Side-chain choices for a minibinder against a DUF637 domain-containing protein

How do you grip a surface that offers so few polar handles? This site on a DUF637 domain-containing protein from Enterobacterales consists mostly of helices rich in glycine, alanine and greasy side chains, so a binder must fit its shape while keeping its own charges solvated or paired.

Target sequence: MRDLTSQEVHAVSGAGALADLVSTIGAAIGSIVDQGTALGGLDTDAETAGKTLGSGIGSLLEMDFVSAINNIGSGVIGIVSFGISAISQLRAKKAS

Starting minibinder, 85 residues: PSFAERIRLKVQAILAEFFKSAAVITKDKKRNYAKRKRVKKETGDEDLVDDIVMDLIIDDARLLKAAAKLHNNLINIVKESEAHQ

Co-folded model of the target and the binder:
């Protein structure tokens, strides 16, 4: 028999589960992208961008708007950072 | 429908739009990757690895557009929620 309060049960059962699930999926997708760019000799971090964006999407599914805004925003920044880094590295490779 | 229900429906709509865009990007990536892998096997050209990398960068830009739209739409939903109060 569970002794948790109603508030504790709701917090445990609802808090972050979808955020963690979608974050894990996003990280896996990002890791595959990083494996692809590694074939070209690039050092990129799409895994972190995917993890963060996935966390934000999962938070939105939980209707956690604060976490969703923050993590989708950070995920977008991560996607931009990946693109800038990958293009810069590719240009440097071609110039050499 | 209640205000909370209208907000929930709007969230469902922006997520559906995002996942539709992501599904299209994923389908195109799988097709393009399979095509380029076959060409590399047939030619042995090491420069084809750079083409694969460029395709990943282009797909990243398409994902960026979809994610930024989702983020902007979410911000607008939150602004509507705050104005309701």
């Amino acid at each position: 028999m569970r002794d948790l309060t109603s508030q504790e049960v709701h917090a445990v059962s609802g808090a972050g589960a979808l955020a963690d699930l979608v974050s894990t999926i996003g990280a896996a997708i990002g890791s595959i992208v990083d494996q692809g760019t590694a074939l070209g000799g690039l050092d990129t971090d799409a895994e972190t961008a995917g993890k963060t964006l996935g966390s934000g999407i999962g938070s939105l599914l939980e209707m956690d708007f604060v976490s969703a805004i923050n993590n989708i925003g950070s995920g977008v920044i991560g996607i931009v950072s990946f693109g800038i880094s990958a293009i810069s590295q590719l240009r440097a490779k071609k110039a050499s | 429908p209640s205000f909370a229900e209208r907000i929930r429906l709007k969230v469902q709509a922006i997520l559906a739009e995002f996942f539709k865009s992501a599904a299209v990007i994923t389908k195109d990536k799988k097709r393009n990757y399979a095509k380029r892998k076959r060409v590399k096997k047939e030619t042995g050209d090491e420069d084809l690895v750079d083409d694969i990398v460029m395709d990943l960068i282009i797909d990243d830009a398409r994902l960026l557009k979809a994610a930024a739209k989702l983020h902007n739409n979410l911000i607008n939903i939150v602004k509507e929620s705050e104005a309701h109060q």

All structures and binding outcomes below came from computation, and none was measured. Mutations always refer to the binder.

1. Isoleucine 57 to tryptophan was paired with alanine 68 to histidine. Ile57 had rested against target Ala86 and Ile87, while Ala68 grazed Val76. The result was a large predicted loss against the starting design. The complex could not be modelled reliably, so crowding by the two bulky rings is only a guess.

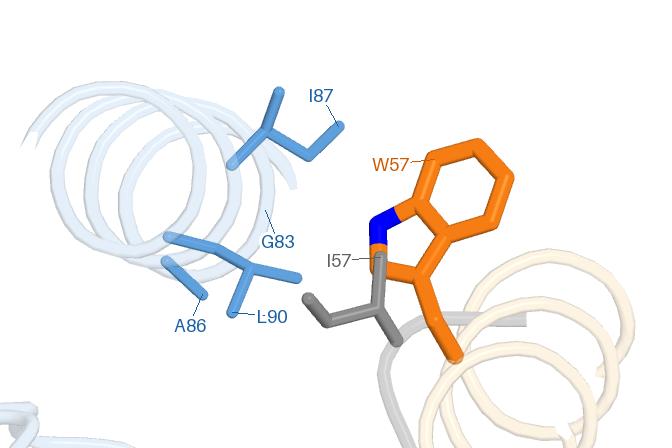
Isoleucine 57 to tryptophan, overlaid on the earlier pose near target Ala86 and Ile87, with the old side chain gray, the new one orange and target residues blue. These views use one predicted model apiece and draw its polar contacts as dashes; the discussion ignores those that don't recur across predictions.

2. Alanine 67 to glycine and leucine 74 to glutamate both fell in the binder's second helix. Ala67 had touched target Leu53, and Leu74 sat among Leu60, Phe65, Ala68 and Ile69. A large predicted loss followed. Gly67 only brushed target Ile72 and Val76, Glu74 stayed in the nonpolar cluster but left Phe65, and binder His71 lost its hydrogen bond to the target's Ile69 backbone. Burying a carboxylate was probably costly, and glycine may also have loosened the helix.

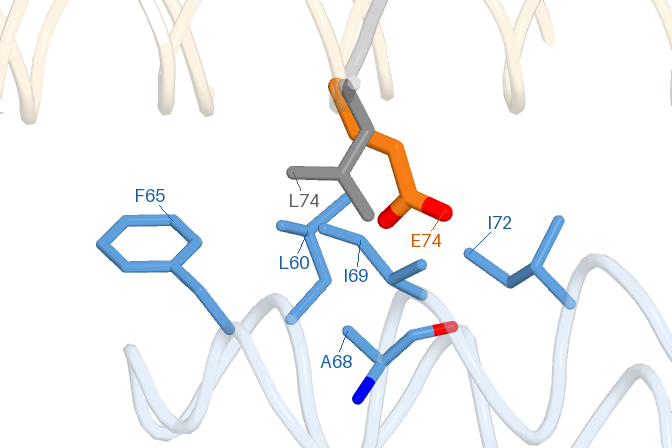
Leucine 74 to glutamate among target Leu60, Phe65, Ala68, Ile69 and Ile72.

3. This design changed aspartate 50 to tryptophan and aspartate 60 to leucine. Asp50 had formed salt bridges with target Lys93 and Lys94, and Asp60 lay against Ile79 and Phe82. The predicted loss was large. Trp50 leaned on target Leu90 and Lys93, the new leucine met Val33 and Phe82, and binder Leu63 slipped off target Ile79. Giving up the charge pairing may have outweighed any added hydrophobic contact.

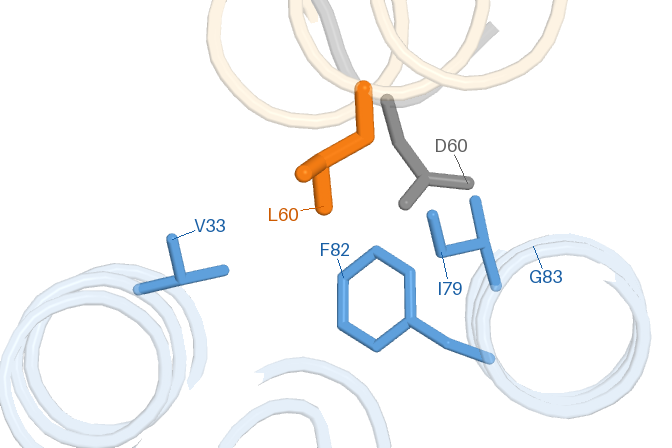
Aspartate 60 to leucine beside target Val33, Ile79 and Phe82.

4. Arginine 8 to alanine came with aspartate 50 to glutamate. Arg8, in the first helix, had lain on target Met63, while Asp50 paired with the two target lysines. Together they gave a large predicted loss. No dependable binding geometry emerged, so contacts cannot explain it, but keeping a negative charge at position 50 did not protect this combination.

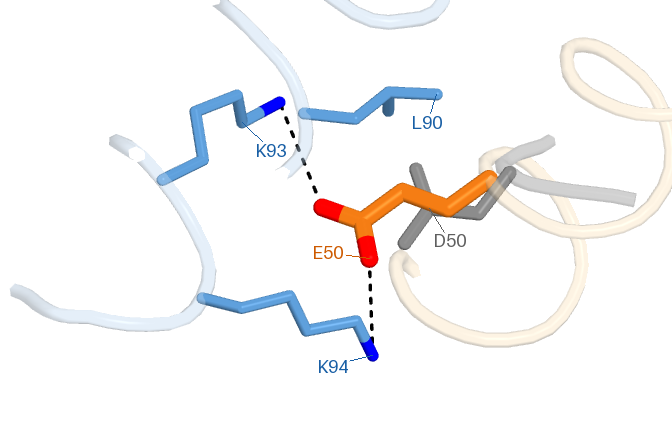
Aspartate 50 to glutamate near target Leu90, Lys93 and Lys94.

5. Alanine 61 to leucine and leucine 64 to alanine shifted bulk by about one helical turn. Ala61 had no consistent partner, whereas Leu64 contacted target Ile79 and Val80. This brought a predicted gain, and both mutations entered the running best. Leu61 covered target Gly83, and Ala64 kept Ile79. Binder Asp60, Ala68 and Ile75 gained contact with target Val33, Val76 and Ile69 respectively, although binder Leu63 left Ile79. A glycine leaves a hollow on a helix, so the pair plausibly put a large side chain over a dip and a small one against a ridge.

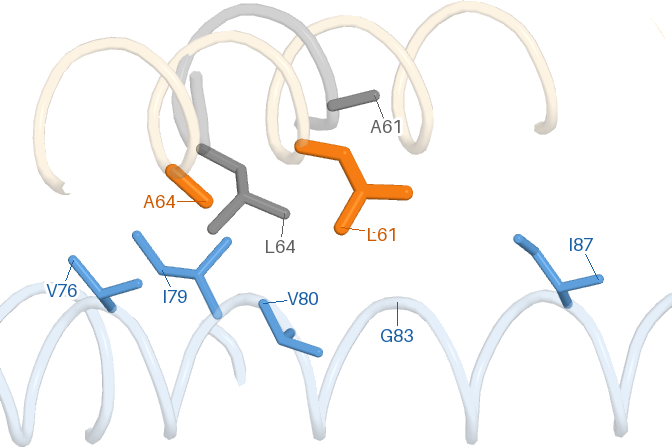
Leucine 64 to alanine and alanine 61 to leucine, facing target Ile79, Val80 and Gly83.

6. Next came valine 49 to leucine and leucine 74 to lysine. Val49 had only skimmed target Leu39 and Gly40, while Leu74 occupied the cluster around target Phe65. Against the new running best, the design showed a large predicted loss. Its placement on the target was uncertain, but a charge at position 74 is the likelier culprit, given that position's nonpolar surroundings.

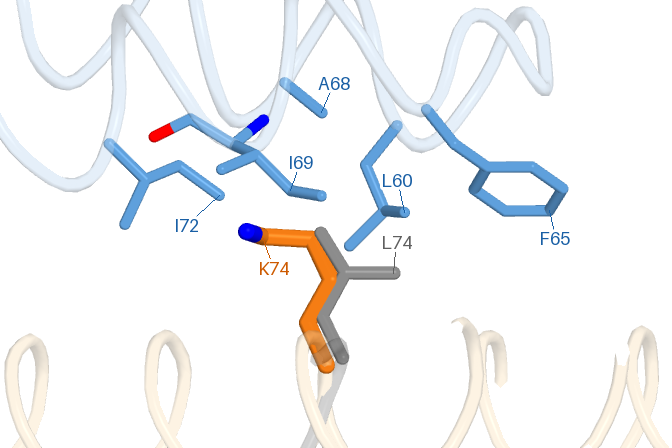
Leucine 74 to lysine with target Leu60, Phe65, Ala68 and Ile69.

7. Valine 49 to serine was combined with isoleucine 75 to methionine. Val49 had made glancing contact with target Leu39 and Gly40, and Ile75 rested on Ile69. The outcome was a predicted loss. Ser49 kept the same light touch, but Met75 found no lasting partner. The flexible methionine may have held that edge less well than branched isoleucine, though serine could have contributed.

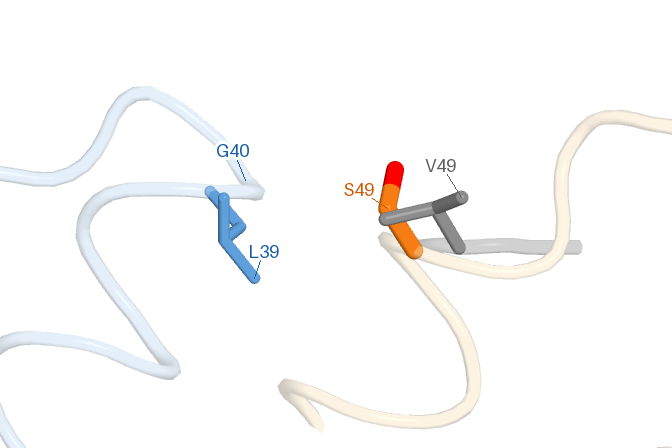
Valine 49 to serine beside target Leu39 and Gly40.

8. Leucine 15 to tryptophan and methionine 54 to isoleucine altered one residue in each helix. Leu15 had bridged target Leu60 and Leu61, and Met54 lay on Leu90. A large loss was predicted. Trp15 retained only Leu61, Ile54 scarcely reached Leu90, and binder Ala68 came off target Val76. Both replacements were hydrophobic, which suggests a problem of shape.

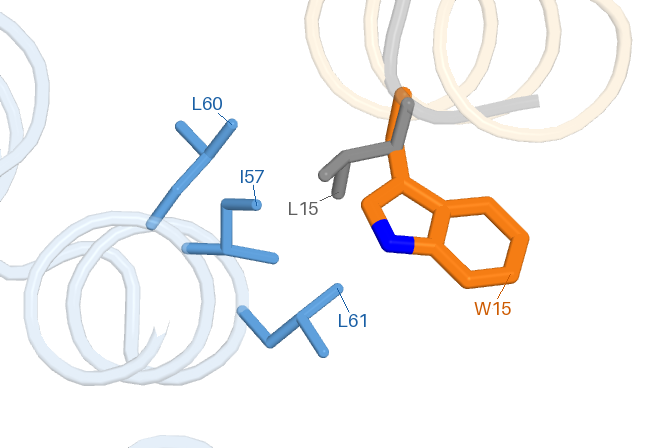
Leucine 15 to tryptophan near target Ile57, Leu60 and Leu61.

9. Valine 53 to serine went in alongside methionine 54 to serine. Val53 had nestled against target Thr37 and Leu42, and Met54 against Leu90. This produced a large predicted loss, with no trustworthy model of the complex. Two small hydroxyl side chains would presumably leave that largely nonpolar patch poorly covered.

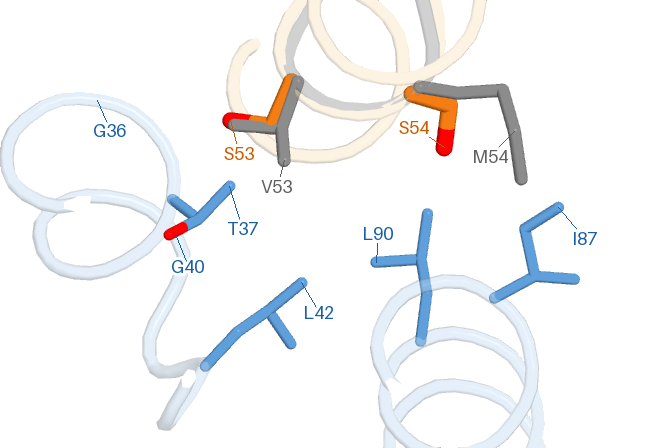
Valine 53 to serine and methionine 54 to serine, overlaid on the earlier pose near target Thr37, Leu42 and Leu90.

10. Here the mutations were leucine 15 to proline and alanine 67 to serine. Leu15 had contacted target Leu60 and Leu61, and Ala67 faced Leu53. The design suffered a large predicted loss. Ser67 still touched Leu53, but Pro15 disengaged, binder Val11 lost target Met63 and Phe65, and binder Leu74 also lost Phe65. Proline cannot donate a backbone hydrogen bond, so it may have distorted the first helix and displaced its neighbors.

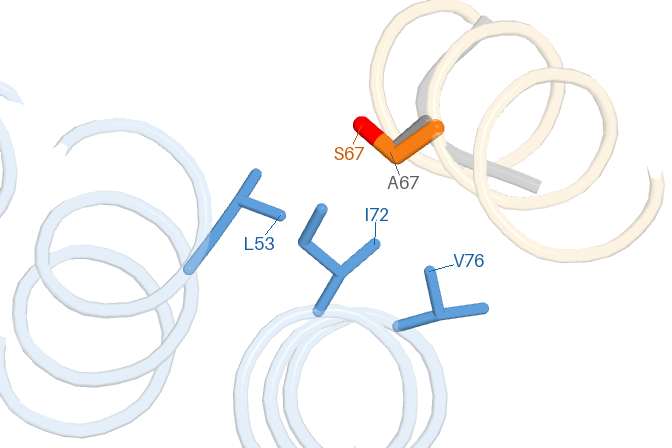
Alanine 67 to serine among target Leu53, Ile72 and Val76.

11. Aspartate 50 to tryptophan was joined by leucine 74 to lysine. In the running best, Asp50 paired with target Lys93 and touched Leu90 and Lys94, while Leu74 filled its nonpolar cluster. The predicted loss was again large, and the binder could not be placed with confidence. Removing a salt bridge and burying a charge could each hurt, but neither mutation was tested alone.

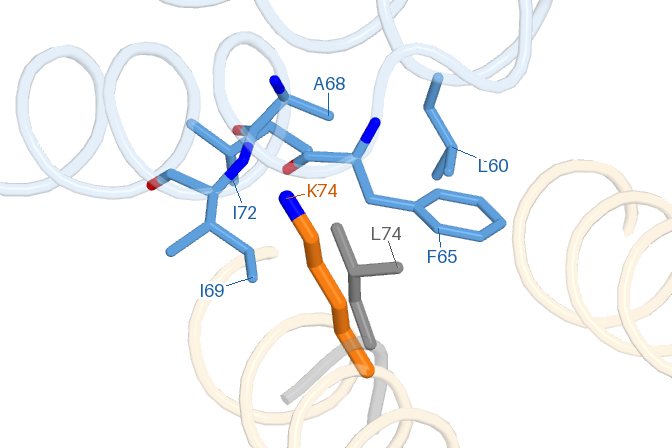
Leucine 74 to lysine, overlaid on the earlier pose beside target Leu60, Phe65 and Ile69.

12. Leucine 63 to isoleucine and alanine 68 to isoleucine replaced residues that had touched target Leu53 and Val76 respectively. Predicted binding was essentially unchanged, and neither was kept. Ile68 stayed on Val76, Ile63 only grazed target Leu53 and Ile79, and binder Ile75 lost target Ile69. These positions may tolerate branching, or opposing effects may have cancelled.

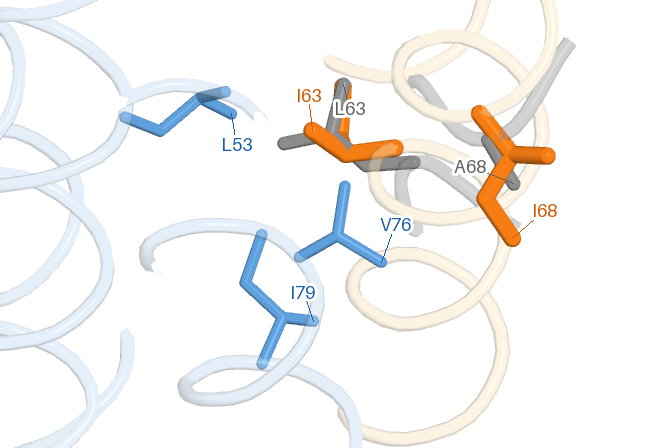
Leucine 63 to isoleucine and alanine 68 to isoleucine, with target Leu53, Val76 and Ile79.

13. Arginine 36 to valine accompanied aspartate 60 to histidine. Arg36 had brushed target Leu39, and Asp60 sat against Val33 and Phe82. A large predicted gain made this the running best. His60 reached target Val33, Ala46, Ile79 and Phe82 and hydrogen-bonded to the Ala46 backbone, while Val36 only skimmed Gly36 and Leu39. Binder Phe19 also gained target Leu61, and binder Thr26 and Lys29 gained target Ile29. Replacing a short carboxylate with a ring that filled the recess probably helped, although the valine's share cannot be separated.

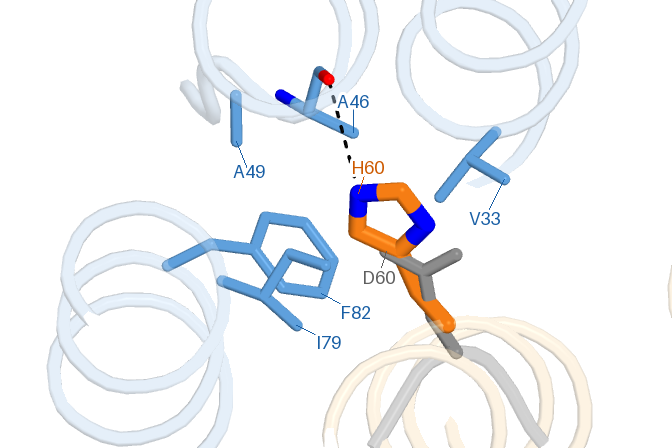
Aspartate 60 to histidine among target Val33, Ala46, Ile79 and Phe82.

14. Valine 53 to leucine was tried with leucine 61 to isoleucine. Val53 had touched target Thr37, Leu42 and Leu90, and Leu61 covered Gly83. The prediction stayed about level, so the running best stood. Leu53 on the binder traded target Leu90 for Gly40, and Ile61 remained over Gly83. Target Ile87 passed from binder Ile57 to Met54, and binder Leu56 picked up target Val33. The similar side chains apparently just redistributed the packing.

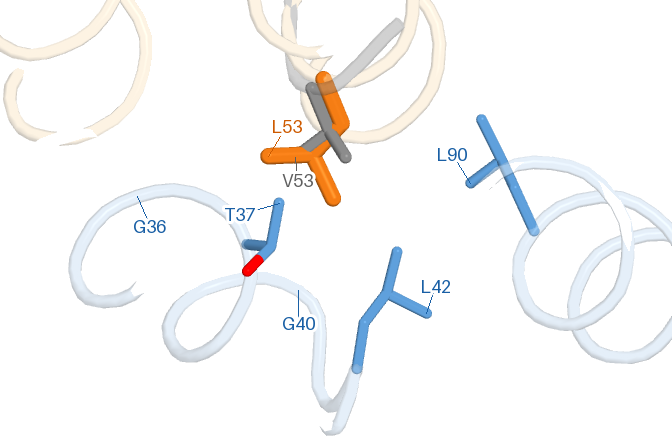
Valine 53 to leucine near target Thr37, Gly40, Leu42 and Leu90.

15. Lysine 29 to isoleucine was coupled with histidine 60 to glutamate. Lys29 had lain across target Ile29 and Val33, and His60 held the recess by Ala46. There was no clear predicted change, and neither mutation was carried forward. The new isoleucine met target Ile32 and Val33. Glu60 kept all of histidine's packing partners without the hydrogen bond, while binder Lys30 and Leu63 lost target Ile32 and Ile79 respectively. Unless the isoleucine compensated, reach may matter more than charge at position 60: histidine and glutamate both got to Ala46, whereas aspartate and leucine did not.

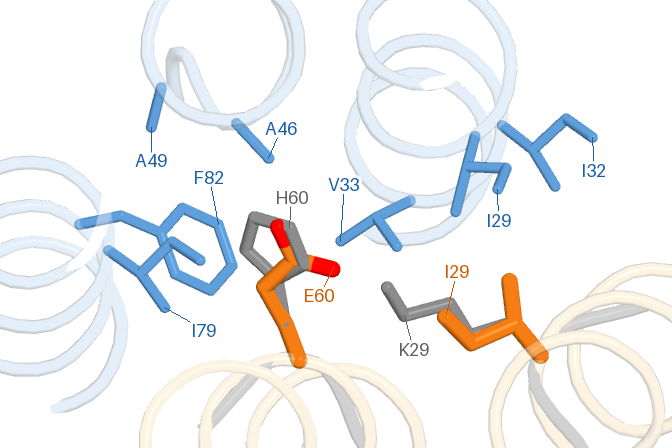
Histidine 60 to glutamate and lysine 29 to isoleucine, with target Ile29, Ile32, Val33, Ala46 and Phe82.

16. Phenylalanine 18 to isoleucine came with histidine 71 to arginine. Phe18 had leaned on target Ile57, while His71 lay over Ile69, Ile72 and Gly73 and bonded to the Ile69 backbone. The pair led to a predicted loss. Ile18 kept its partner and Arg71 kept the hydrogen bond, but the arginine no longer covered Ile72 or Gly73. First-helix contacts also shifted, with binder Phe19 moving from target Ile57 to Val22. Losing the flat rings may have spoiled the fit at either position.

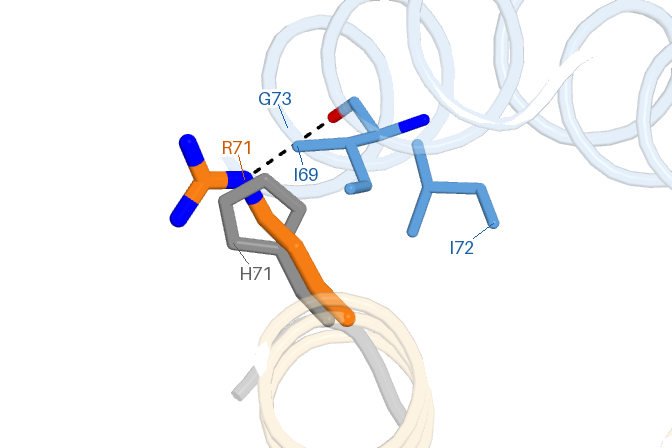
Histidine 71 to arginine beside target Ile69, Ile72 and Gly73.

The best overall was design 13, a large predicted gain over the start, with a confidently modelled interface. It carried arginine 36 to valine, aspartate 60 to histidine, alanine 61 to leucine and leucine 64 to alanine.

Final sequence: PSFAERIRLKVQAILAEFFKSAAVITKDKKRNYAKVKRVKKETGDEDLVDDIVMDLIIDHLRLAKAAAKLHNNLINIVKESEAHQ

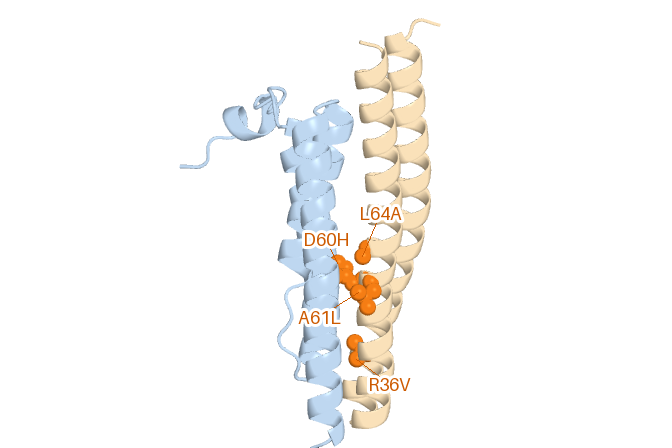
The whole final complex, with the target pale blue, the binder pale orange and side chains that differ from the start as orange spheres.

Against this target, the predictions favored two helices presenting a closely fitted, mostly nonpolar face. Binder Val11, Leu15 and Leu74 covered the patch around target Leu60 and Phe65, while binder Val53, Met54 and Ile57 covered the region around target Leu42, Ile87 and Leu90. Between them, the preferred pattern was a far-reaching residue such as histidine at 60, leucine or isoleucine at 61 paired with alanine at 64, and histidine at 71. Binder Asp50 supplied a charge partner for target Lys93. The things to avoid, all inferred from paired mutations, were a charge at 74, proline at 15, tryptophan at 15, 50 or 57, and serines at 53 and 54.